Scientist: The target is a helix-turn-helix protein from Desulfovibrio, possibly just one domain of it, and the binder is a nanobody.

Target sequence: MAEKRNKSDAFGTVLRIYRQERNLMQEQLSERVDVVRSFICTLESGKKQPSLDMVFRLAAALGVKPGELVDAVAARLAK

Starting nanobody: QVQLVETGGGLVQAGGSLRLSCVASGGTDDILKVGWFRQAPGKERDFVAGIIIAVGSTYYQDSVKGRFTISRDNAKNTVYLQMNSLKPEDTAVYYCKALPFLDSRSTEVGAVWGRGTLVTVSS

This is the structural model for those sequences.
Amino acid sequence: MAEKRNKSDAFGTVLRIYRQERNLMQEQLSERVDVVRSFICTLESGKKQPSLDMVFRLAAALGVKPGELVDAVAARLAK
Amino acid sequence: QVQLVETGGGLVQAGGSLRLSCVASGGTDDILKVGWFRQAPGKERDFVAGIIIAVGSTYYQDSVKGRFTISRDNAKNTVYLQMNSLKPEDTAVYYCKALPFLDSRSTEVGAVWGRGTLVTVSS
């Protein structure tokens, strides 16, 4: 439970950082991946883990390879 | 606050090599990734290469893959860009960019840019 939340928190932080670097609002990102805005908010707050499919879709929407997102999460967890 | 200084630019003949350095100072333990970007005259600033600092993973624009290598020396707070097989189309001002993690005392994520170093590749 605590370990899952740590990864979800790290993913949420990384997602927000990458979204903001691209000057995207949560609604704009949600439109790119065909979800409601509240789902992006839930991911960024760390309340849910994304599925593997969602990681791939978010990476494409952000213009990075999926492996970069995962590596950024690993970097956050190493802190 | 993080500050970045690029060095190593200059004039080189096509086919030659240069090594750029990006030295980070001030608060460097919060950096998520460092990237190299370049801006040719009259063009937008384009991504070249990036490295995620804590894990060492690297990423390249297709046009430089196999010719350029990004690397780090964490003891020196330095990121390098080794540029081989240079072409006139690589001529640009090269900038390094640091993307820090947001900490609890920061208001927003803010990328930090260096001042740039000019690379000129003659034919």

Where does the nanobody sit?

Colleague: On a mostly helical site, spanning target residues Arg16 to Arg22 and Gly67 to Lys79. Numbering runs sequentially along each chain, without an antibody scheme. All structures and outcomes here come from computational prediction of the interface, not from measurement.

Scientist: With the starting nanobody as the baseline, what about leucine in place of Lys33 and asparagine in place of Lys97?

Colleague: That design ranks far worse. Lys33 in CDR1 and Lys97 in CDR3 form salt bridges with target Glu68 and Glu21, respectively. Without them the nanobody cannot be placed reliably, suggesting these attractions outweigh Lys33's unfavorable closeness to target Arg22.

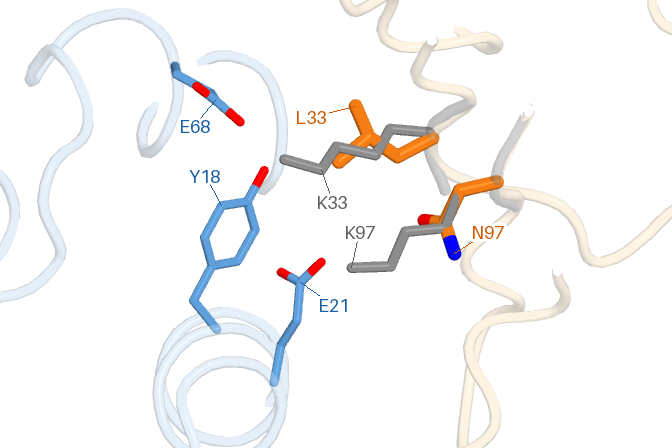
Leu33 and Asn97 are overlaid on the baseline pose near target Glu21 and Glu68, with old side chains gray, new ones orange and target residues blue. Only one of the repeated predictions is pictured each time, with dashes for its possible hydrogen bonds; the text follows the consensus of the predictions, so the two can differ.

Scientist: And asparagine in place of Lys97 with leucine in place of Phe101?

Colleague: It comes out far behind in the prediction. The salt bridge to target Glu21 becomes a hydrogen bond. In CDR3, Phe101 lies against target Ala75, Arg76 and Lys79, whereas the smaller leucine reaches only Arg76, through packing and a backbone hydrogen bond.

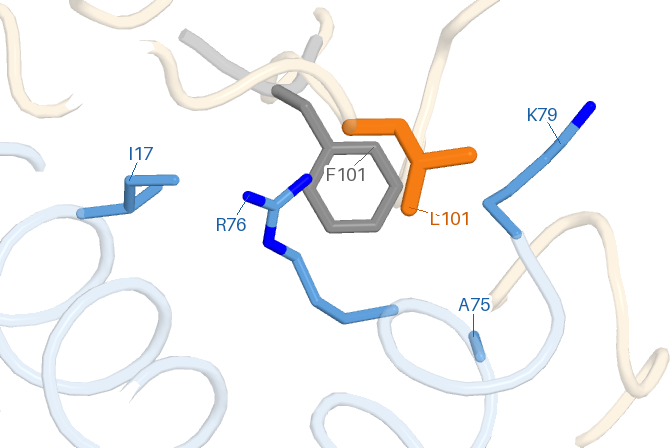
Leucine in place of Phe101, with target Ala75, Arg76 and Lys79.

Scientist: What about glutamate in place of Asp30 and lysine in place of Ser57?

Colleague: These are expected to reduce affinity sharply. Asp30 in CDR1 pairs with target Lys79, and Ser57 in CDR2 hydrogen-bonds to target Asp71. Both new charges look complementary, but no dependable arrangement emerges, so the contacts leave this unexplained.

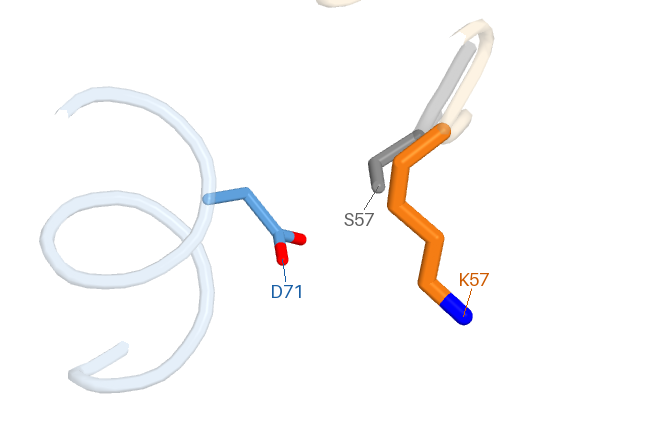
Lysine in place of Ser57, with target Asp71.

Scientist: Phenylalanine in place of Leu32, again with lysine in place of Ser57?

Colleague: This ranks much worse, and its placement is uncertain. Leu32 in CDR1 nestles against target Ile17 and Ala72. An aromatic ring may crowd that patch, though the lysine could equally be responsible.

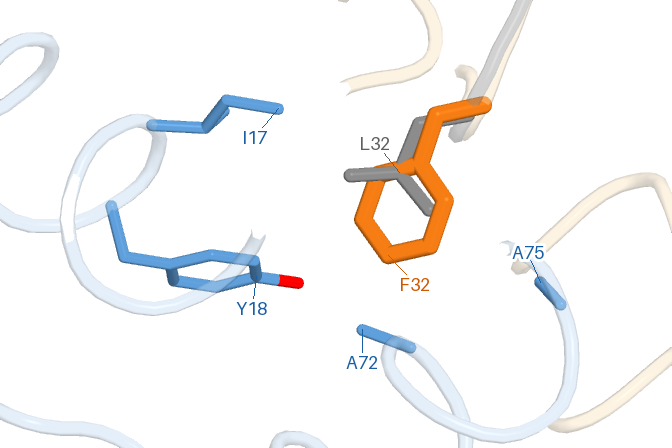
Phenylalanine in place of Leu32, overlaid on the baseline pose near target Ile17 and Ala72.

Scientist: How about tyrosine in place of Leu32 and arginine in place of Phe101?

Colleague: The prediction puts it far behind, without a settled position. Both original residues offer nonpolar surface, Leu32 to target Ile17 and Ala72, and Phe101 around target Ala75. Arginine would also bring positive charge near target Arg76 and Lys79, which may repel it.

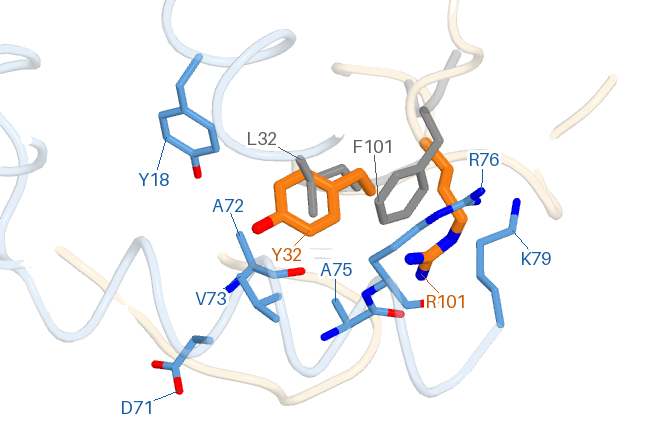
The replacements Tyr32 and Arg101, overlaid on the baseline pose near target Ala72, Arg76 and Lys79.

Scientist: What about glycine in place of Ser57 and glutamine in place of Ala111?

Colleague: That ranks better and becomes the baseline. Glycine gives up the hydrogen bond to target Asp71 and only grazes it. In CDR3, where alanine has no consistent contact, Gln111 hydrogen-bonds to the backbone of target Glu21. Binder Lys33 also gains a salt bridge to Glu21, so these gains plausibly outweigh the loss.

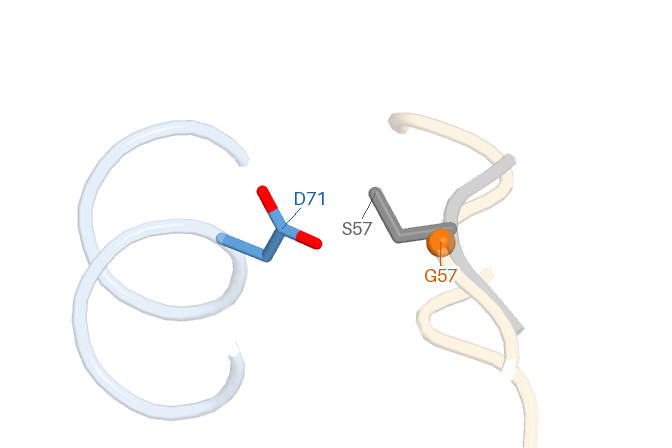
Glycine in place of Ser57, with target Asp71.

Scientist: And arginine in place of Leu99 with tyrosine in place of Phe101?

Colleague: Affinity is expected to fall steeply, and the modelled placement is unreliable. Leu99 in CDR3 rests on target Ile17 and Glu21, and Phe101 on target Ala75, Arg76 and Lys79. Burying a charge or a hydroxyl in those contacts may be costly.

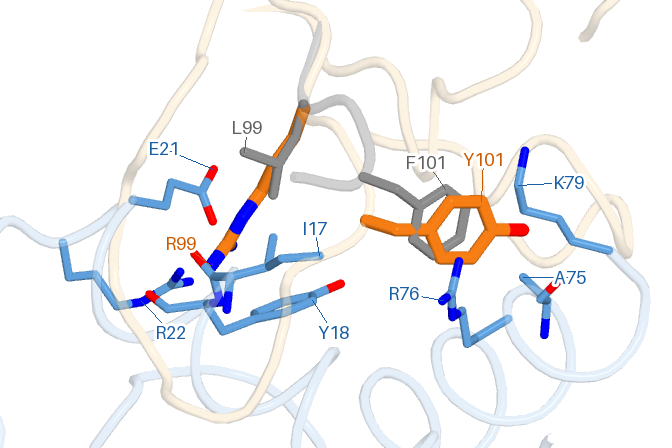
The replacements Arg99 and Tyr101, overlaid on the baseline pose near target Ile17, Glu21 and Arg76.

Scientist: Histidine in place of Val55 and asparagine in place of Gln111?

Colleague: This design ranks far worse, with no trustworthy fit. Val55 in CDR2 sits against target Asp71, Ala74 and Ala75, where histidine may be too bulky or polar. Asparagine may be too short to reach the backbone of target Glu21.

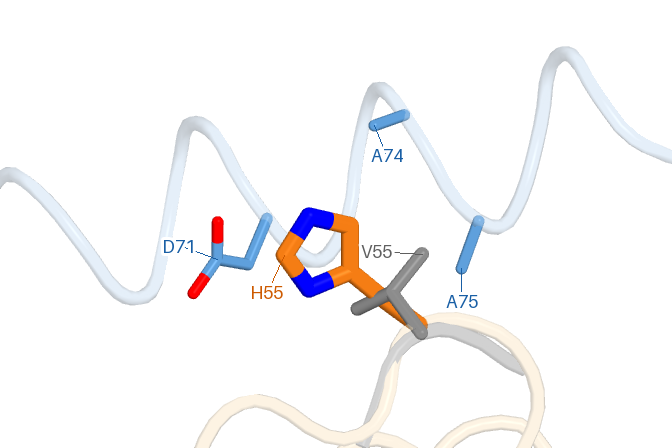
Histidine in place of Val55, with target Asp71, Ala74 and Ala75.

Scientist: How about proline in place of Leu102 and isoleucine in place of Val109?

Colleague: Together they are expected to enhance affinity, and both enter the baseline. In CDR3, Pro102 keeps leucine's contact with target Ile17. Val109 has no persistent contact in the previous baseline, but the larger isoleucine meets target Ile17, Gln20 and Glu21, with a backbone hydrogen bond to Gln20. Binder Thr107 gains one to target Arg16. Proline may stiffen the loop, but its share cannot be separated.

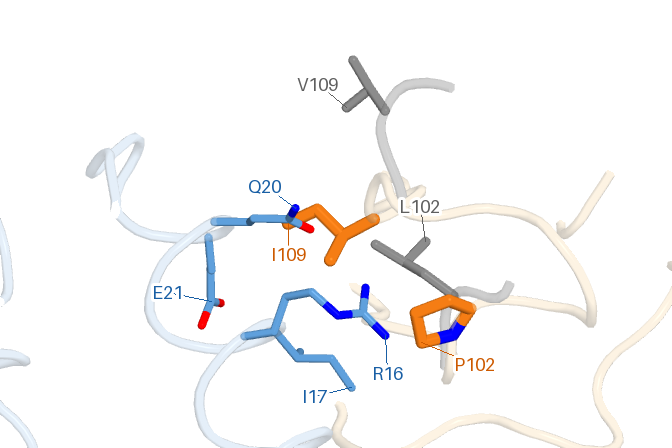
The replacements Pro102 and Ile109 near target Arg16, Ile17, Gln20 and Glu21, with the old binder overlaid on the new pose.

Scientist: What about glutamate in place of Asp30 and aspartate in place of Gly57?

Colleague: It comes out far behind, with no clear predicted position. Asp30 and Gly57 only brush target Lys79 and Asp71, respectively. The new aspartate might be repelled by Asp71, though the glutamate could also contribute.

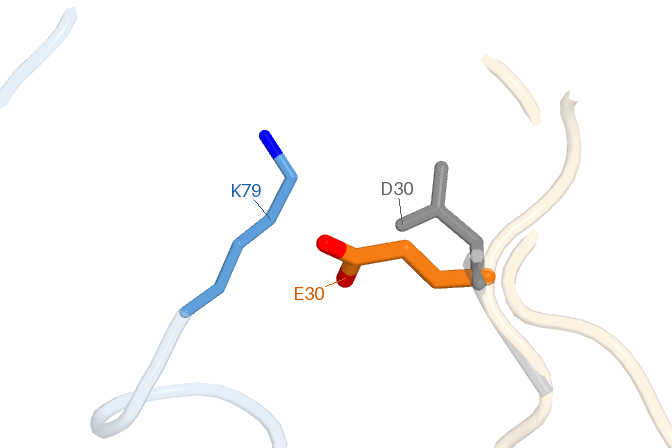
Glutamate in place of Asp30, with target Lys79.

Scientist: Leucine in place of Pro102, with arginine in place of Glu108?

Colleague: That ranks worse. Leucine still contacts target Ile17, and CDR3 position 108 skims target Gln20 either way. Elsewhere, binder Ile52, Phe101 and Thr107 lose contacts with target Glu68, Ile17 and Arg16, respectively. This fits a loop-shaping role for proline, without excluding an effect of arginine.

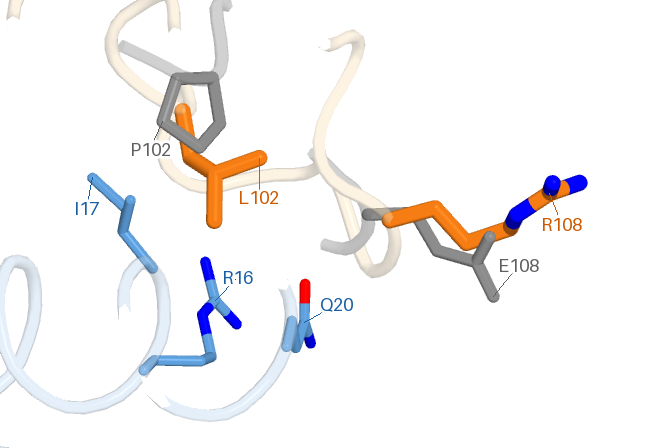
The replacements Leu102 and Arg108, with target Arg16, Ile17 and Gln20.

Scientist: And tyrosine in place of both Ile52 and Ala54?

Colleague: Expect a large reduction in predicted affinity. In CDR2, Ile52 fits against target Glu68, Asp71 and Ala72, and Ala54 against target Ala75. The new design finds no convincing position, perhaps because two large rings cannot fit so near the helix.

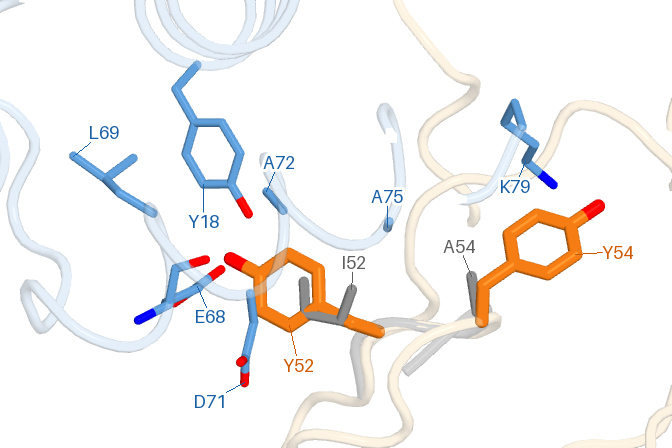
The replacements Tyr52 and Tyr54, overlaid on the baseline pose near target Glu68, Ala72 and Ala75.

Scientist: Tyrosine in place of Pro100 and glycine in place of Thr107?

Colleague: The prediction puts this behind. Neither residue at CDR3 position 100 engages the target steadily. Gly107 keeps the backbone hydrogen bond to target Arg16 but loses the one to Gln20, and binder Lys33 loses its packing with target Tyr18 and its bridge to Glu21. Both replacements might loosen the loop.

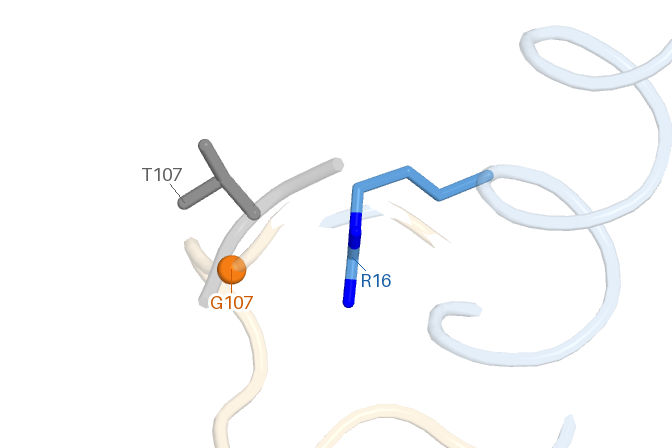
Glycine in place of Thr107, with target Arg16.

Scientist: How about histidine in place of Lys97 and leucine in place of Thr107?

Colleague: It ranks worse. Leucine preserves the backbone hydrogen bonds to target Arg16 and Gln20. Histidine, shorter and mostly neutral, hardly reaches target Glu21, and binder Lys33 also loses its salt bridge there. Lost charge pairing seems the likelier cause.

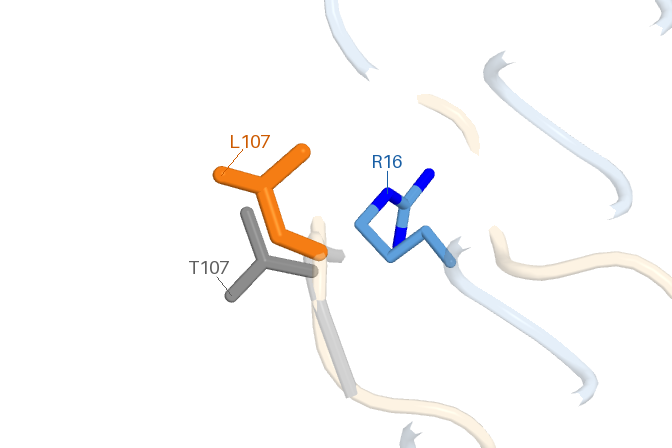
Leucine in place of Thr107, with target Arg16.

Scientist: Threonine in place of Glu108 and lysine in place of Gln111?

Colleague: This comes out far behind in the prediction. Position 108 still grazes target Gln20. Lys111 lies against target Glu21 and hydrogen-bonds to its backbone, where Gln111 now makes only faint contact. However, binder Lys33 loses target Tyr18, and binder Ile109 loses its hydrogen bond to Gln20. These mixed changes do not explain so large a drop.

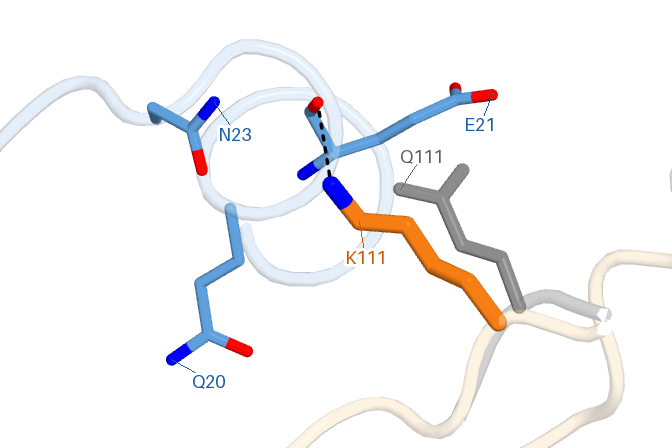
Lysine in place of Gln111, with target Gln20, Glu21 and Asn23.

Scientist: What about arginine in place of Leu32 and tryptophan in place of Tyr59?

Colleague: That ranks much worse and cannot be positioned with confidence. Arginine would put a charge beside nonpolar target Ile17 and Ala72. Tyr59 in CDR2 covers target Gly67 and Glu68 and hydrogen-bonds to the Gly67 backbone and target Asp71, which tryptophan, lacking the hydroxyl, probably cannot match.

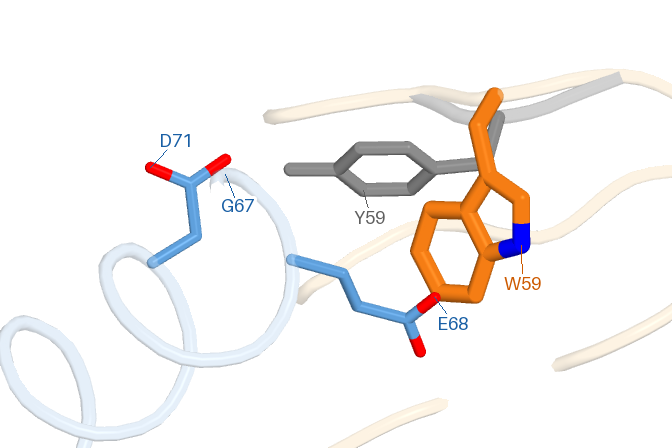
Tryptophan in place of Tyr59, overlaid on the baseline pose near target Gly67, Glu68 and Asp71.

Scientist: And aspartate in place of Leu32 with leucine in place of Phe101?

Colleague: They are expected to reduce affinity greatly, leaving the placement unresolved. Aspartate seems poorly suited to target Ile17 and Ala72, and leucine may not cover the ring's span, which now includes target Ile17 alongside Ala75, Arg76 and Lys79.

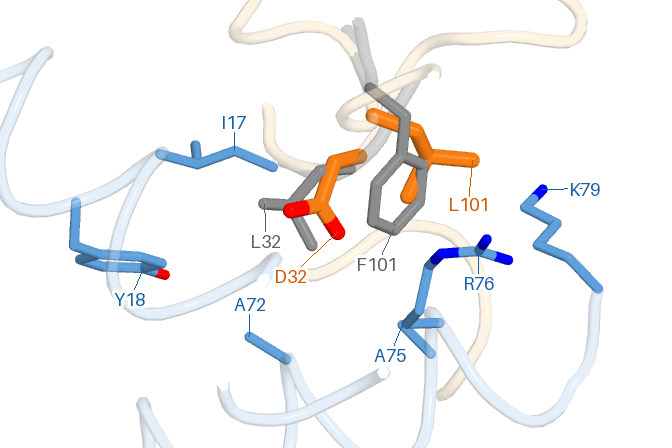
The replacements Asp32 and Leu101, overlaid on the baseline pose near target Ile17, Ala72 and Arg76.

Scientist: Methionine in place of Lys97 and glycine in place of Gln111?

Colleague: It ranks worse. Methionine is long but uncharged, so the salt bridge to target Glu21 disappears, and glycine drops glutamine's faint contact there. Binder Lys33 loses its Glu21 bridge too, while binder Thr107 and Ile109 lose their hydrogen bonds to target Gln20. Length alone seems insufficient at position 97.

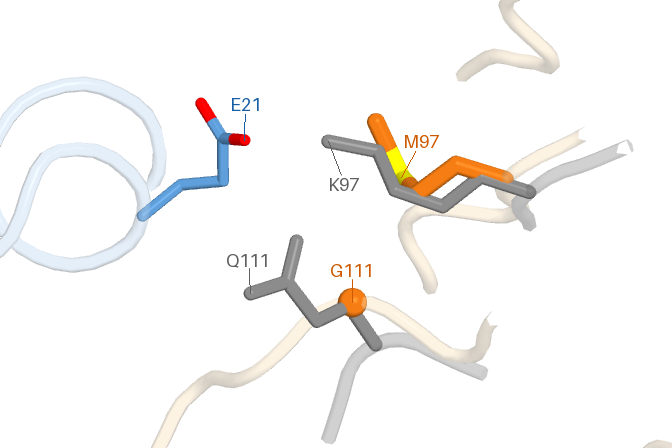
The replacements Met97 and Gly111, with target Glu21.

Scientist: Which design is best overall?

Colleague: The one with glycine in place of Ser57, proline in place of Leu102, isoleucine in place of Val109 and glutamine in place of Ala111. It ranks far better than the start, and its interface is predicted with confidence.

Final nanobody: QVQLVETGGGLVQAGGSLRLSCVASGGTDDILKVGWFRQAPGKERDFVAGIIIAVGGTYYQDSVKGRFTISRDNAKNTVYLQMNSLKPEDTAVYYCKALPFPDSRSTEIGQVWGRGTLVTVSS

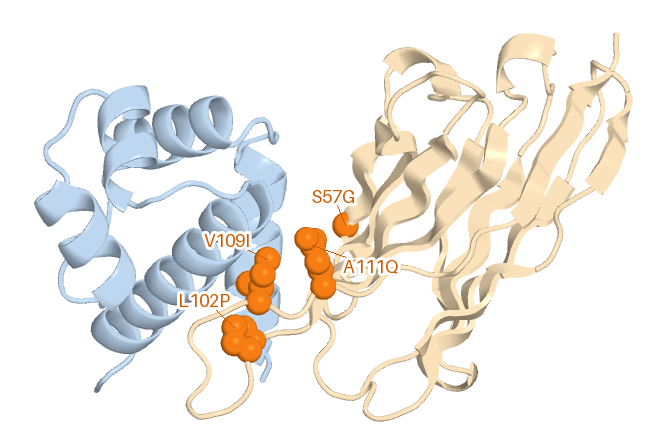
The whole final complex, with the target pale blue, the binder pale orange and side chains that differ from the start as orange spheres.

Scientist: So what does this target want from a binder?

Colleague: The replacements come in pairs, so individual preferences are inferences. The predictions favor nonpolar side chains around target Ile17, from binder Leu32, Leu99, Phe101, Pro102 and Ile109, with the phenylalanine ring extending to target Ala75, Arg76 and Lys79. They favor lysines at binder positions 33 and 97 for target Glu21, with Lys33 also reaching target Glu68, and a CDR3 backbone that hydrogen-bonds to target Arg16 and Gln20. In CDR2, they favor aliphatic Ile52, Ala54 and Val55, a small residue at 57, and Tyr59 for its hydrogen bonds.

They disfavor designs that remove those lysines, put rings or charges at position 32, shrink Phe101 or make it polar, or add bulk to CDR2 where it meets the target helix.